Fitting a minibinder to a DUF2188 domain

A tryptophan on a beta strand is the landmark of this site on the DUF2188 domain-containing protein from Luteibacter anthropi. Nearby lie phenylalanines, a leucine and several charged side chains. Every structure and outcome here comes from prediction, and no binding has been measured.

Target sequence: MSPIFIFYPEINGRSWRVLVSGGKKTEFAKEGQAVAFAMSSAETLKRRGRAVKVFKESLAGHWVQLPIPVSSTQLPLGG

Starting 87-residue binder: MSEEERLEELRRRSREILEKYFGKNYDREKLDIMINFVFEVAEGVPLEEILRLVEEDFRAAKKKGLSVNEAMKAMVFAFAERFSKNN

This is the structural model for those sequences.
């Protein structure tokens, strides 16, 4: 299972950080941008046959698993 | 020898190391998920070498007075930094 992490902004910063299994850290000004990037990354990994889960850090420091939408991968020939 | 067995051993031994420095008051499942990331980003690295780095990270976090949750996050970022795909 390949986790993707979305970290709540640090006290000294305002950016949401996303970590993907390739180890690359990407920063976004807005939560929605970070979530969208995480979901796009998840879709890429799923196309490669990997089990993927997306975890978002809450303000309290807990992981919340986000559901991955199936809107675009459900109908086409795949691929 | 299987990848599944190596991951389970990494999880188990990483829990032992975390508990050595921070005790048992932490979310075990949260750590196991974060170790999945460690295992994937350090693909191809010998298990003993990964575990040595995990211990170094937890030891440093304890010395800094970080909470167990801060320590786990610091470890994940350290592994991301060490093993980003530049090779």
């Amino acid at each position: 299972m390949s986790p993707i992490f979305i970290f709540y902004p640090e006290i000294n910063g305002r950016s949401w950080r996303v970590l993907v299994s390739g180890g690359k850290k990407t920063e976004f000004a807005k939560e929605g941008q970070a979530v969208a990037f995480a979901m796009s990354s998840a879709e890429t990994l799923k196309r490669r046959g990997r089990a993927v889960k997306v975890f978002k850090e809450s303000l309290a420091g807990h992981w919340v698993q986000l559901p991955i939408p199936v809107s675009s991968t459900q109908l086409p020939l795949g691929g | 020898m299987s990848e599944e067995e190596r991951l389970e051993e990494l999880r188990r031994r990483s829990r032992e190391i975390l508990e050595k420095y921070f005790g048992k008051n932490y979310d075990r499942e949260k750590l196991d998920i974060m170790i999945n990331f460690v295992f994937e980003v350090a693909e191809g690295v010998p298990l003993e070498e990964i575990l040595r780095l995990v211990e170094e990270d937890f030891r440093a976090a304890k010395k800094k007075g970080l909470s167990v949750n801060e320590a786990m996050k610091a470890m994940v970022f350290a592994f991301a930094e060490r093993f980003s795909k530049n090779n």

The binder meets the site mainly through helices 2 and 4. Each round mutates the parent, the best design so far, and is judged against it. Mutated residues are the binder's, and the residues they touch are the target's.

What happens with K30Y and F37L? Lys30 hydrogen-bonds to the Gly61 backbone and rests on Trp63, while Phe37 covers Phe5, Leu19 and Gly23. The calculation strongly disfavors the pair. No reliable binding mode emerges, and neither mutation can be blamed alone.

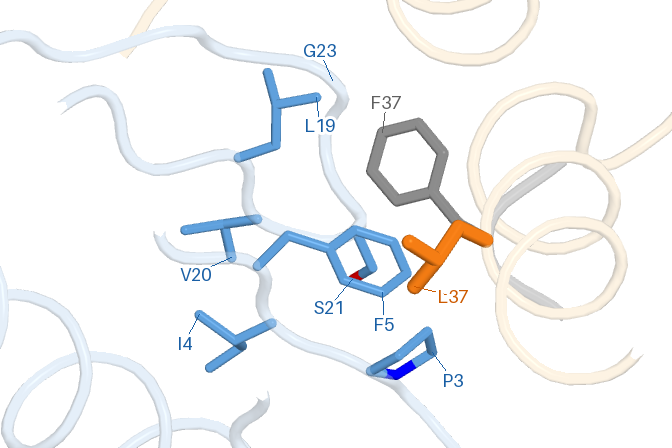
F37L, overlaid on the parent's pose near target Phe5, Leu19 and Gly23, with the old side chain gray, the new one orange and the target blue. The close-ups each come from a single predicted structure, whose polar contacts are dashed; the text counts only contacts that most of the models share.

How do F77V and F83L fare? Phe77 spans Phe7, Arg17, Leu19 and Lys25, whereas Phe83 only grazes Gly22. This variant is disfavored. Val77 reaches just Phe7, and Leu83 has no lasting contact. Lost coverage at 77 is a plausible cause, though untested separately.

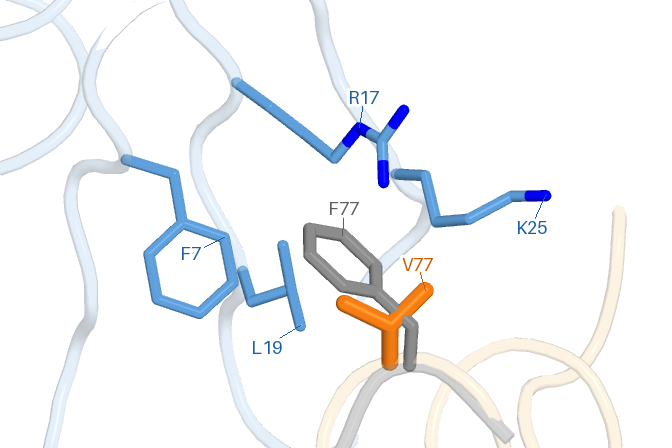
F77V beside target Phe7, Arg17, Leu19 and Lys25.

What does A80S do where alanine leans on Leu19? The calculation is indifferent. Serine, nearly as small, keeps that contact, and a backbone hydrogen bond between binder Lys85 and target Gly22 disappears at no evident cost.

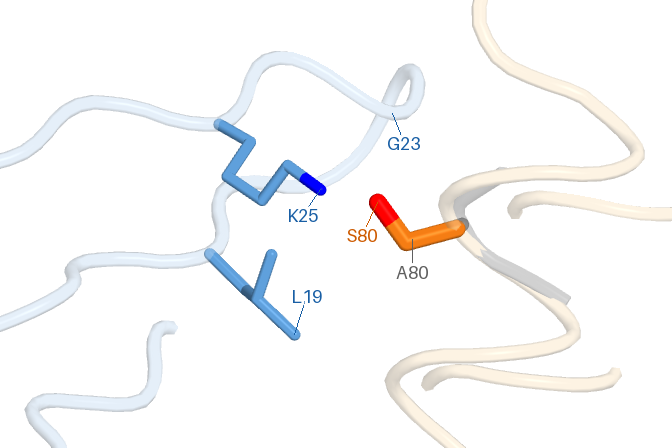
A80S with target Leu19, Gly23 and Lys25.

Does I33L matter, given that isoleucine lies against Phe5 and Phe55? It is neither favored nor disfavored. Leucine keeps both partners and adds Trp63, so either hydrophobic shape seems to serve.

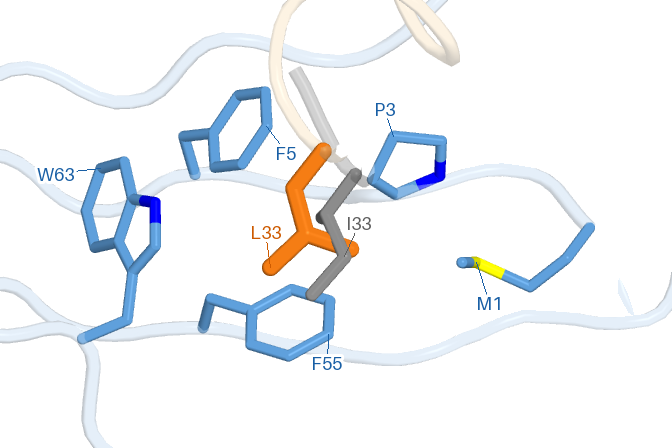
I33L among target Phe5, Phe55 and Trp63.

What if F37L is paired with F77I? Both phenylalanines touch Leu19, and between them they also cover Phe5 and Phe7. The combination is heavily disfavored, with no dependable placement on the target. Shrinking both rings probably removes too much hydrophobic surface, but their shares cannot be separated.

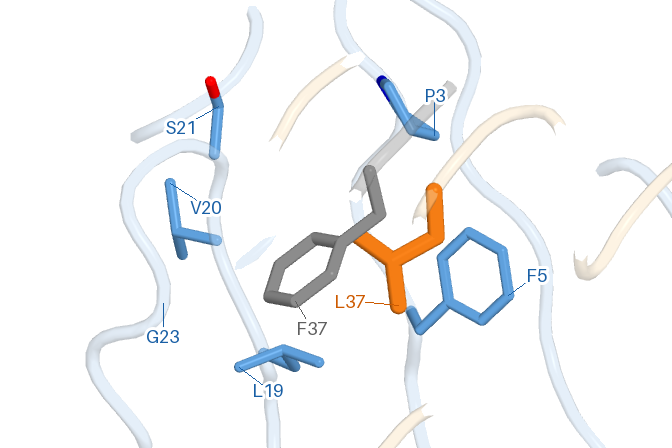
F37L near target Pro3, Phe5 and Leu19.

What comes of D27L with E40D? Asp27, in a loop, has no stable partner, while Glu40 hydrogen-bonds to Ser2, touches Ser21 and forms a salt bridge with Arg50. The calculation strongly favors this pair, which becomes the parent. Leu27 settles against His62, and the shorter Asp40 hydrogen-bonds to both serines while retaining Arg50. Binder Lys30 also gains a salt bridge to target Glu57 and a backbone hydrogen bond to Trp63. Added packing and a closer polar fit may both contribute.

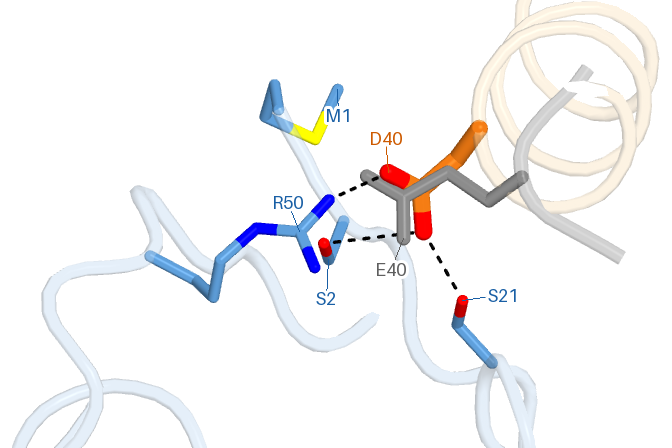
E40D with target Ser2, Ser21 and Arg50.

What is the effect of F77Q, replacing the ring that lies across Phe7, Arg17, Leu19 and Lys25? It is disfavored by the calculation. Glutamine loses Phe7 and merely brushes the others, and binder Lys73 loses a salt bridge to target Glu10. A flexible amide seems a poor substitute for a broad nonpolar face.

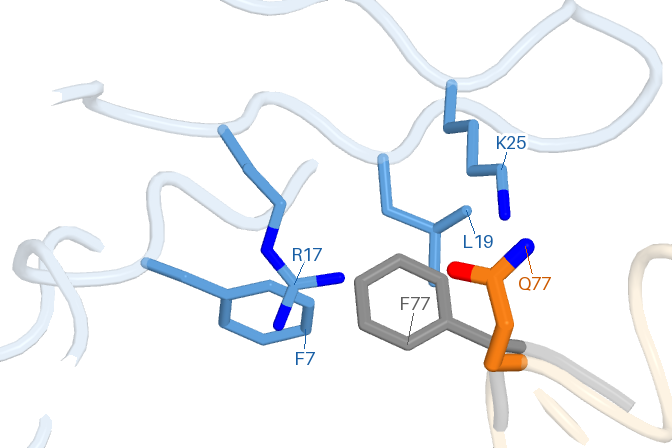
F77Q facing target Phe7, Arg17, Leu19 and Lys25.

How about K30Y with F77K? Lys30 now engages Glu57, Gly61 and Trp63, and Phe77 still covers its patch around Leu19. The result is sharply disfavored. Tyr30 touches His62 and Trp63 but gives up Glu57 and Gly61, while Lys77 pairs with Glu10 and keeps only Phe7 of the old partners. The new salt bridge apparently cannot repay the combined losses.

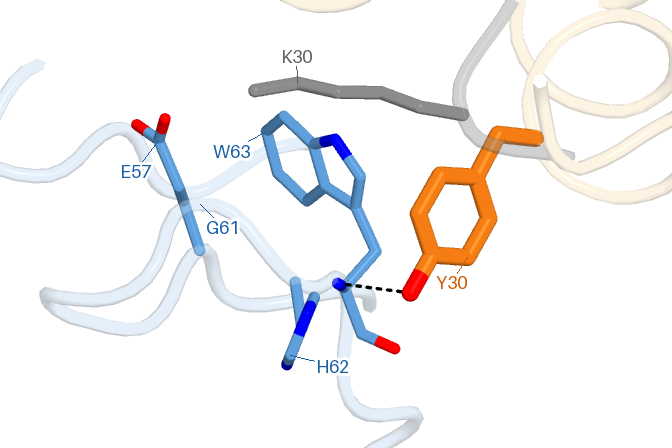
K30Y with target Glu57, Gly61, His62 and Trp63.

What follows from L27Q, where leucine rests on His62? The calculation disfavors it. Glutamine still touches His62 and even adds a hydrogen bond. Nonpolar packing may be worth more here, since an exposed hydrogen bond competes with water.

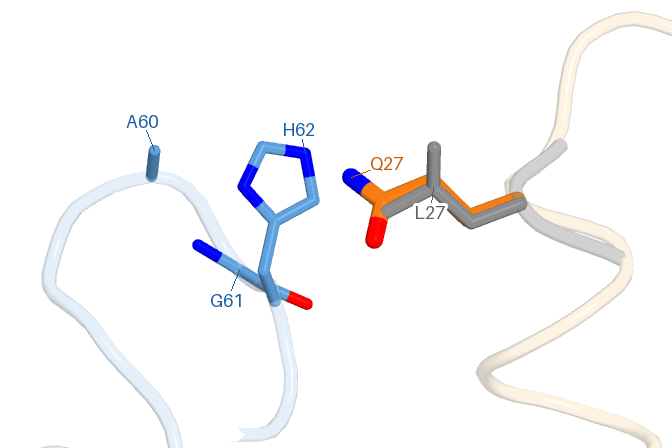
L27Q next to target Ala60, Gly61 and His62.

Where do K30F and A80M lead? Lys30 holds Glu57, Gly61 and Trp63, and Ala80 only skims Leu19 in this parent. Together they are strongly disfavored. The binder shifts, with Phe30 retaining only Trp63 and Met80 reaching Phe7, Leu19 and Lys25. Lost polar anchoring, extra bulk at 80, or both could be responsible.

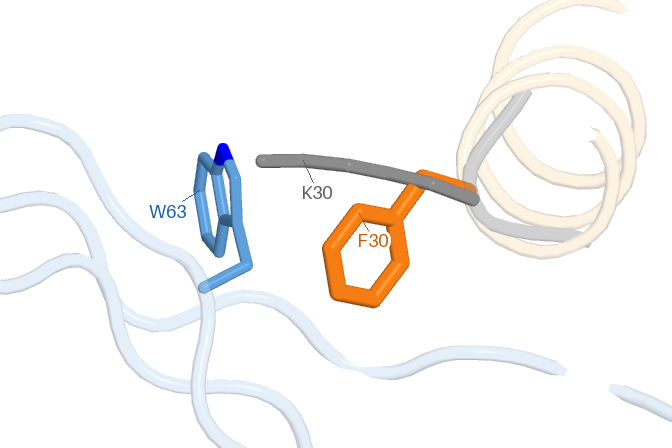
K30F at target Trp63, with the old binder overlaid on the new pose.

What does N36E bring where asparagine touches Met1 and Pro3? This mutation is favored and carried forward. Glutamate touches only Met1, so the contacts do not explain the gain. Its greater tendency to form helices might help.

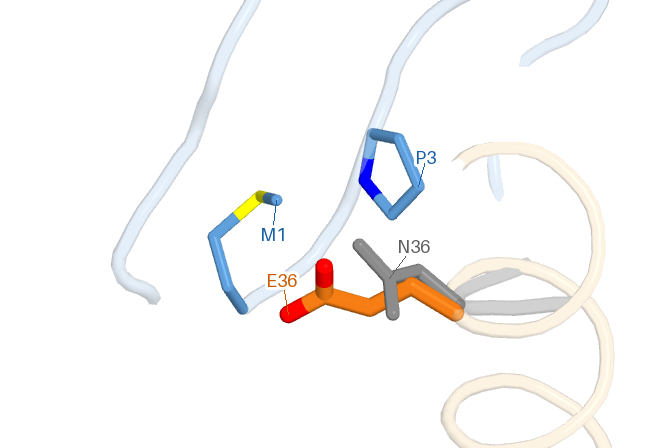
N36E near target Met1 and Pro3.

How is the pairing of M34E and K73Y received? Met34 nestles among Phe5, Phe7 and Trp63, and Lys73 lies on Phe7 while bridging Glu10 and Glu57, close to the like-charged Arg17. The calculation disfavors it by a wide margin. Glu34 hydrogen-bonds to Trp63 but leaves both phenylalanines, and Tyr73 replaces the salt bridges with a hydrogen bond to Glu57. Charge is added among aromatic rings and removed between acids, and either could be costly.

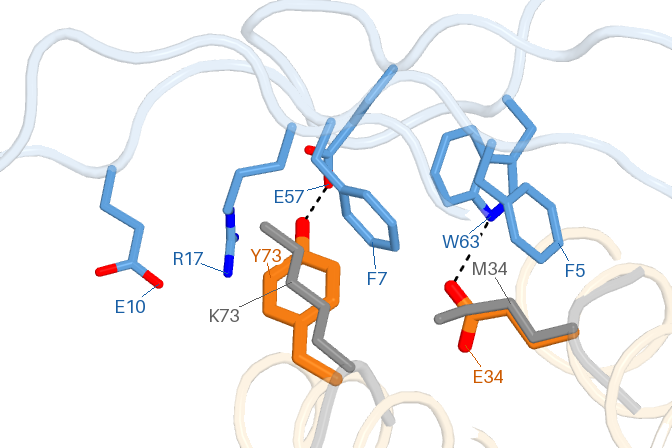
K73Y and M34E with target Phe5, Phe7, Glu10, Glu57 and Trp63.

What about L27Y and K73N, replacing the leucine on His62 and the lysine between Glu10 and Glu57? The variant is disfavored. Tyr27 stays on His62, and Asn73 touches Phe7 and hydrogen-bonds to Glu57, but the salt bridges are gone. Their loss may matter, although the tyrosine cannot be cleared.

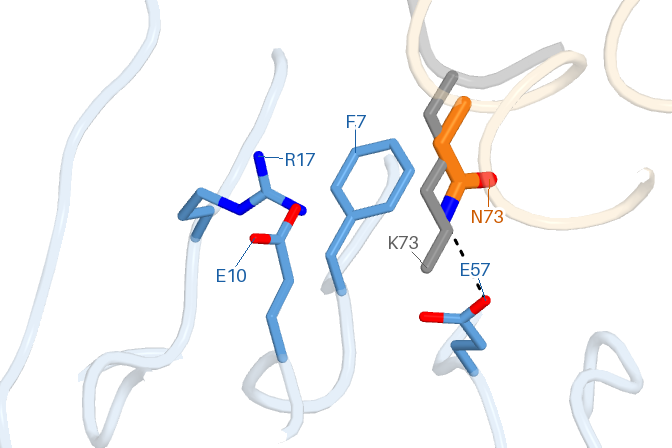
K73N with target Phe7, Glu10, Arg17 and Glu57.

Does M34L make a difference where methionine meets Phe5, Phe7 and Trp63? It is strongly disfavored. Leucine touches the same residues, so contacts alone offer no explanation. Perhaps the unbranched, flexible methionine fits between the rings in a way leucine cannot.

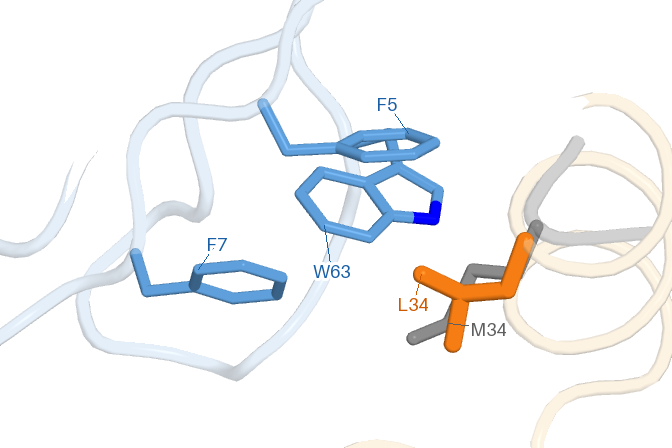
M34L among target Phe5, Phe7 and Trp63.

What do M34Y and S84Y produce? Met34 sits in that same aromatic cluster, and Ser84 hardly reaches Gly22. This pair is greatly disfavored by the calculation. Tyr34 keeps methionine's partners, Tyr84 only grazes Gly22, Gly23 and Lys24, and binder Lys30 loses its backbone hydrogen bond to target Trp63. A poor fit at 34 would agree with the leucine result, but is not isolated here.

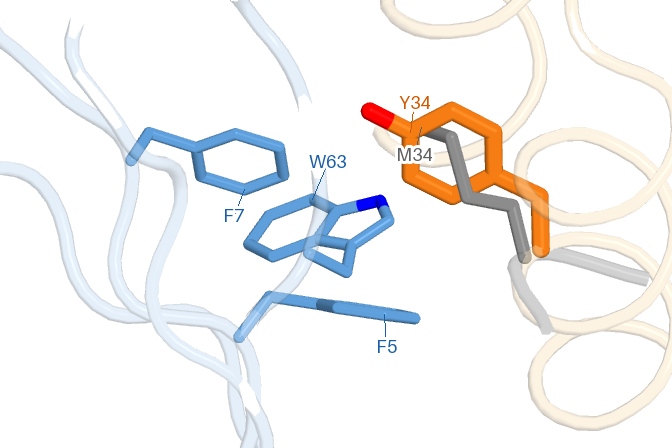
M34Y among target Phe5, Phe7 and Trp63.

What changes with V76A, where valine presses on Leu19? The calculation shows no real preference. Alanine scarcely reaches Leu19, which suggests this contact is dispensable, perhaps because binder Phe37 and Phe77 also cover that leucine.

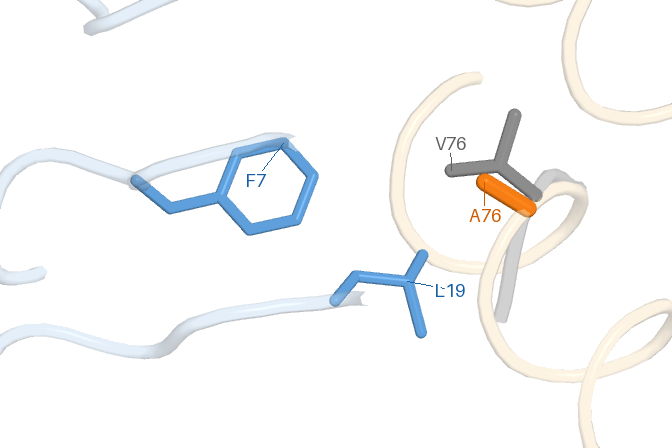
V76A near target Phe7 and Leu19.

How do I33T and N87Q compare with the parent? Ile33 contacts Phe5, Phe55 and Trp63, while the terminal Asn87 just brushes Ser21 and Arg50. They come out about level. Threonine, beta-branched like isoleucine, keeps the same partners, and Gln87 has no persistent contact. Both positions appear forgiving.

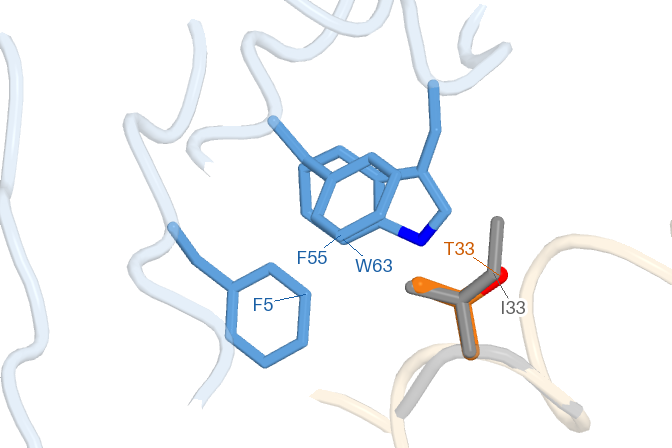
I33T with target Phe5, Phe55 and Trp63.

What results from A80N and S84G? Ala80 rests on Leu19, and Ser84 lightly touches Gly22. The pair is favored by the calculation and is kept. Asn80 stays on Leu19 and hydrogen-bonds to the backbone of Gly22 and Gly23, while Gly84 remains marginal. Glycine loops leave their backbone accessible to an amide, making those bonds a likely reason, though S84G may contribute.

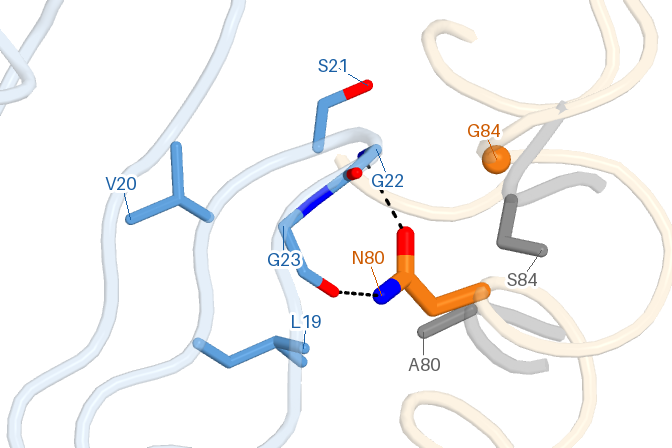
A80N and S84G along target Leu19 through Gly23.

The best design overall carries D27L, N36E, E40D, A80N and S84G. It is strongly favored over the start, and its interface is predicted with confidence.

Final binder sequence: MSEEERLEELRRRSREILEKYFGKNYLREKLDIMIEFVFDVAEGVPLEEILRLVEEDFRAAKKKGLSVNEAMKAMVFAFNERFGKNN

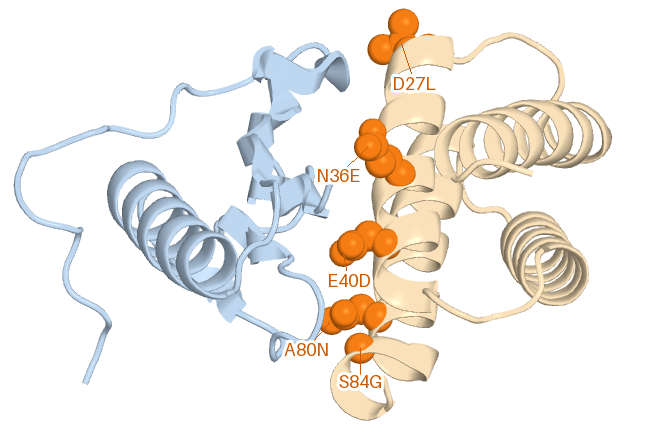
The final complex, with the target pale blue, the binder pale orange and side chains changed from the start as orange spheres.

The predictions favor a binder that covers target Phe5, Phe7, Leu19 and Trp63 with well-fitted hydrophobic side chains. Single mutations support methionine at binder position 34, phenylalanine at 77 and leucine at 27, against target His62. Phenylalanine at 37 also looks important, although it is only ever replaced alongside another residue.

Around that core, the favored designs place Lys30 and Lys73 by the target's Glu57, with Lys73 also reaching Glu10. They set Asp40 against target Ser2, Ser21 and Arg50, and Asn80 against the target's glycine loop. Support for these comes from paired mutations, whereas glutamate at 36 is favored on its own. Binder positions 33 and 76 allow some latitude. The predictions argue against shrinking the central rings, putting aromatics in place of the lysines, trading nonpolar packing at 27 or 77 for polar groups, and assuming that any hydrophobic residue can stand in for Met34.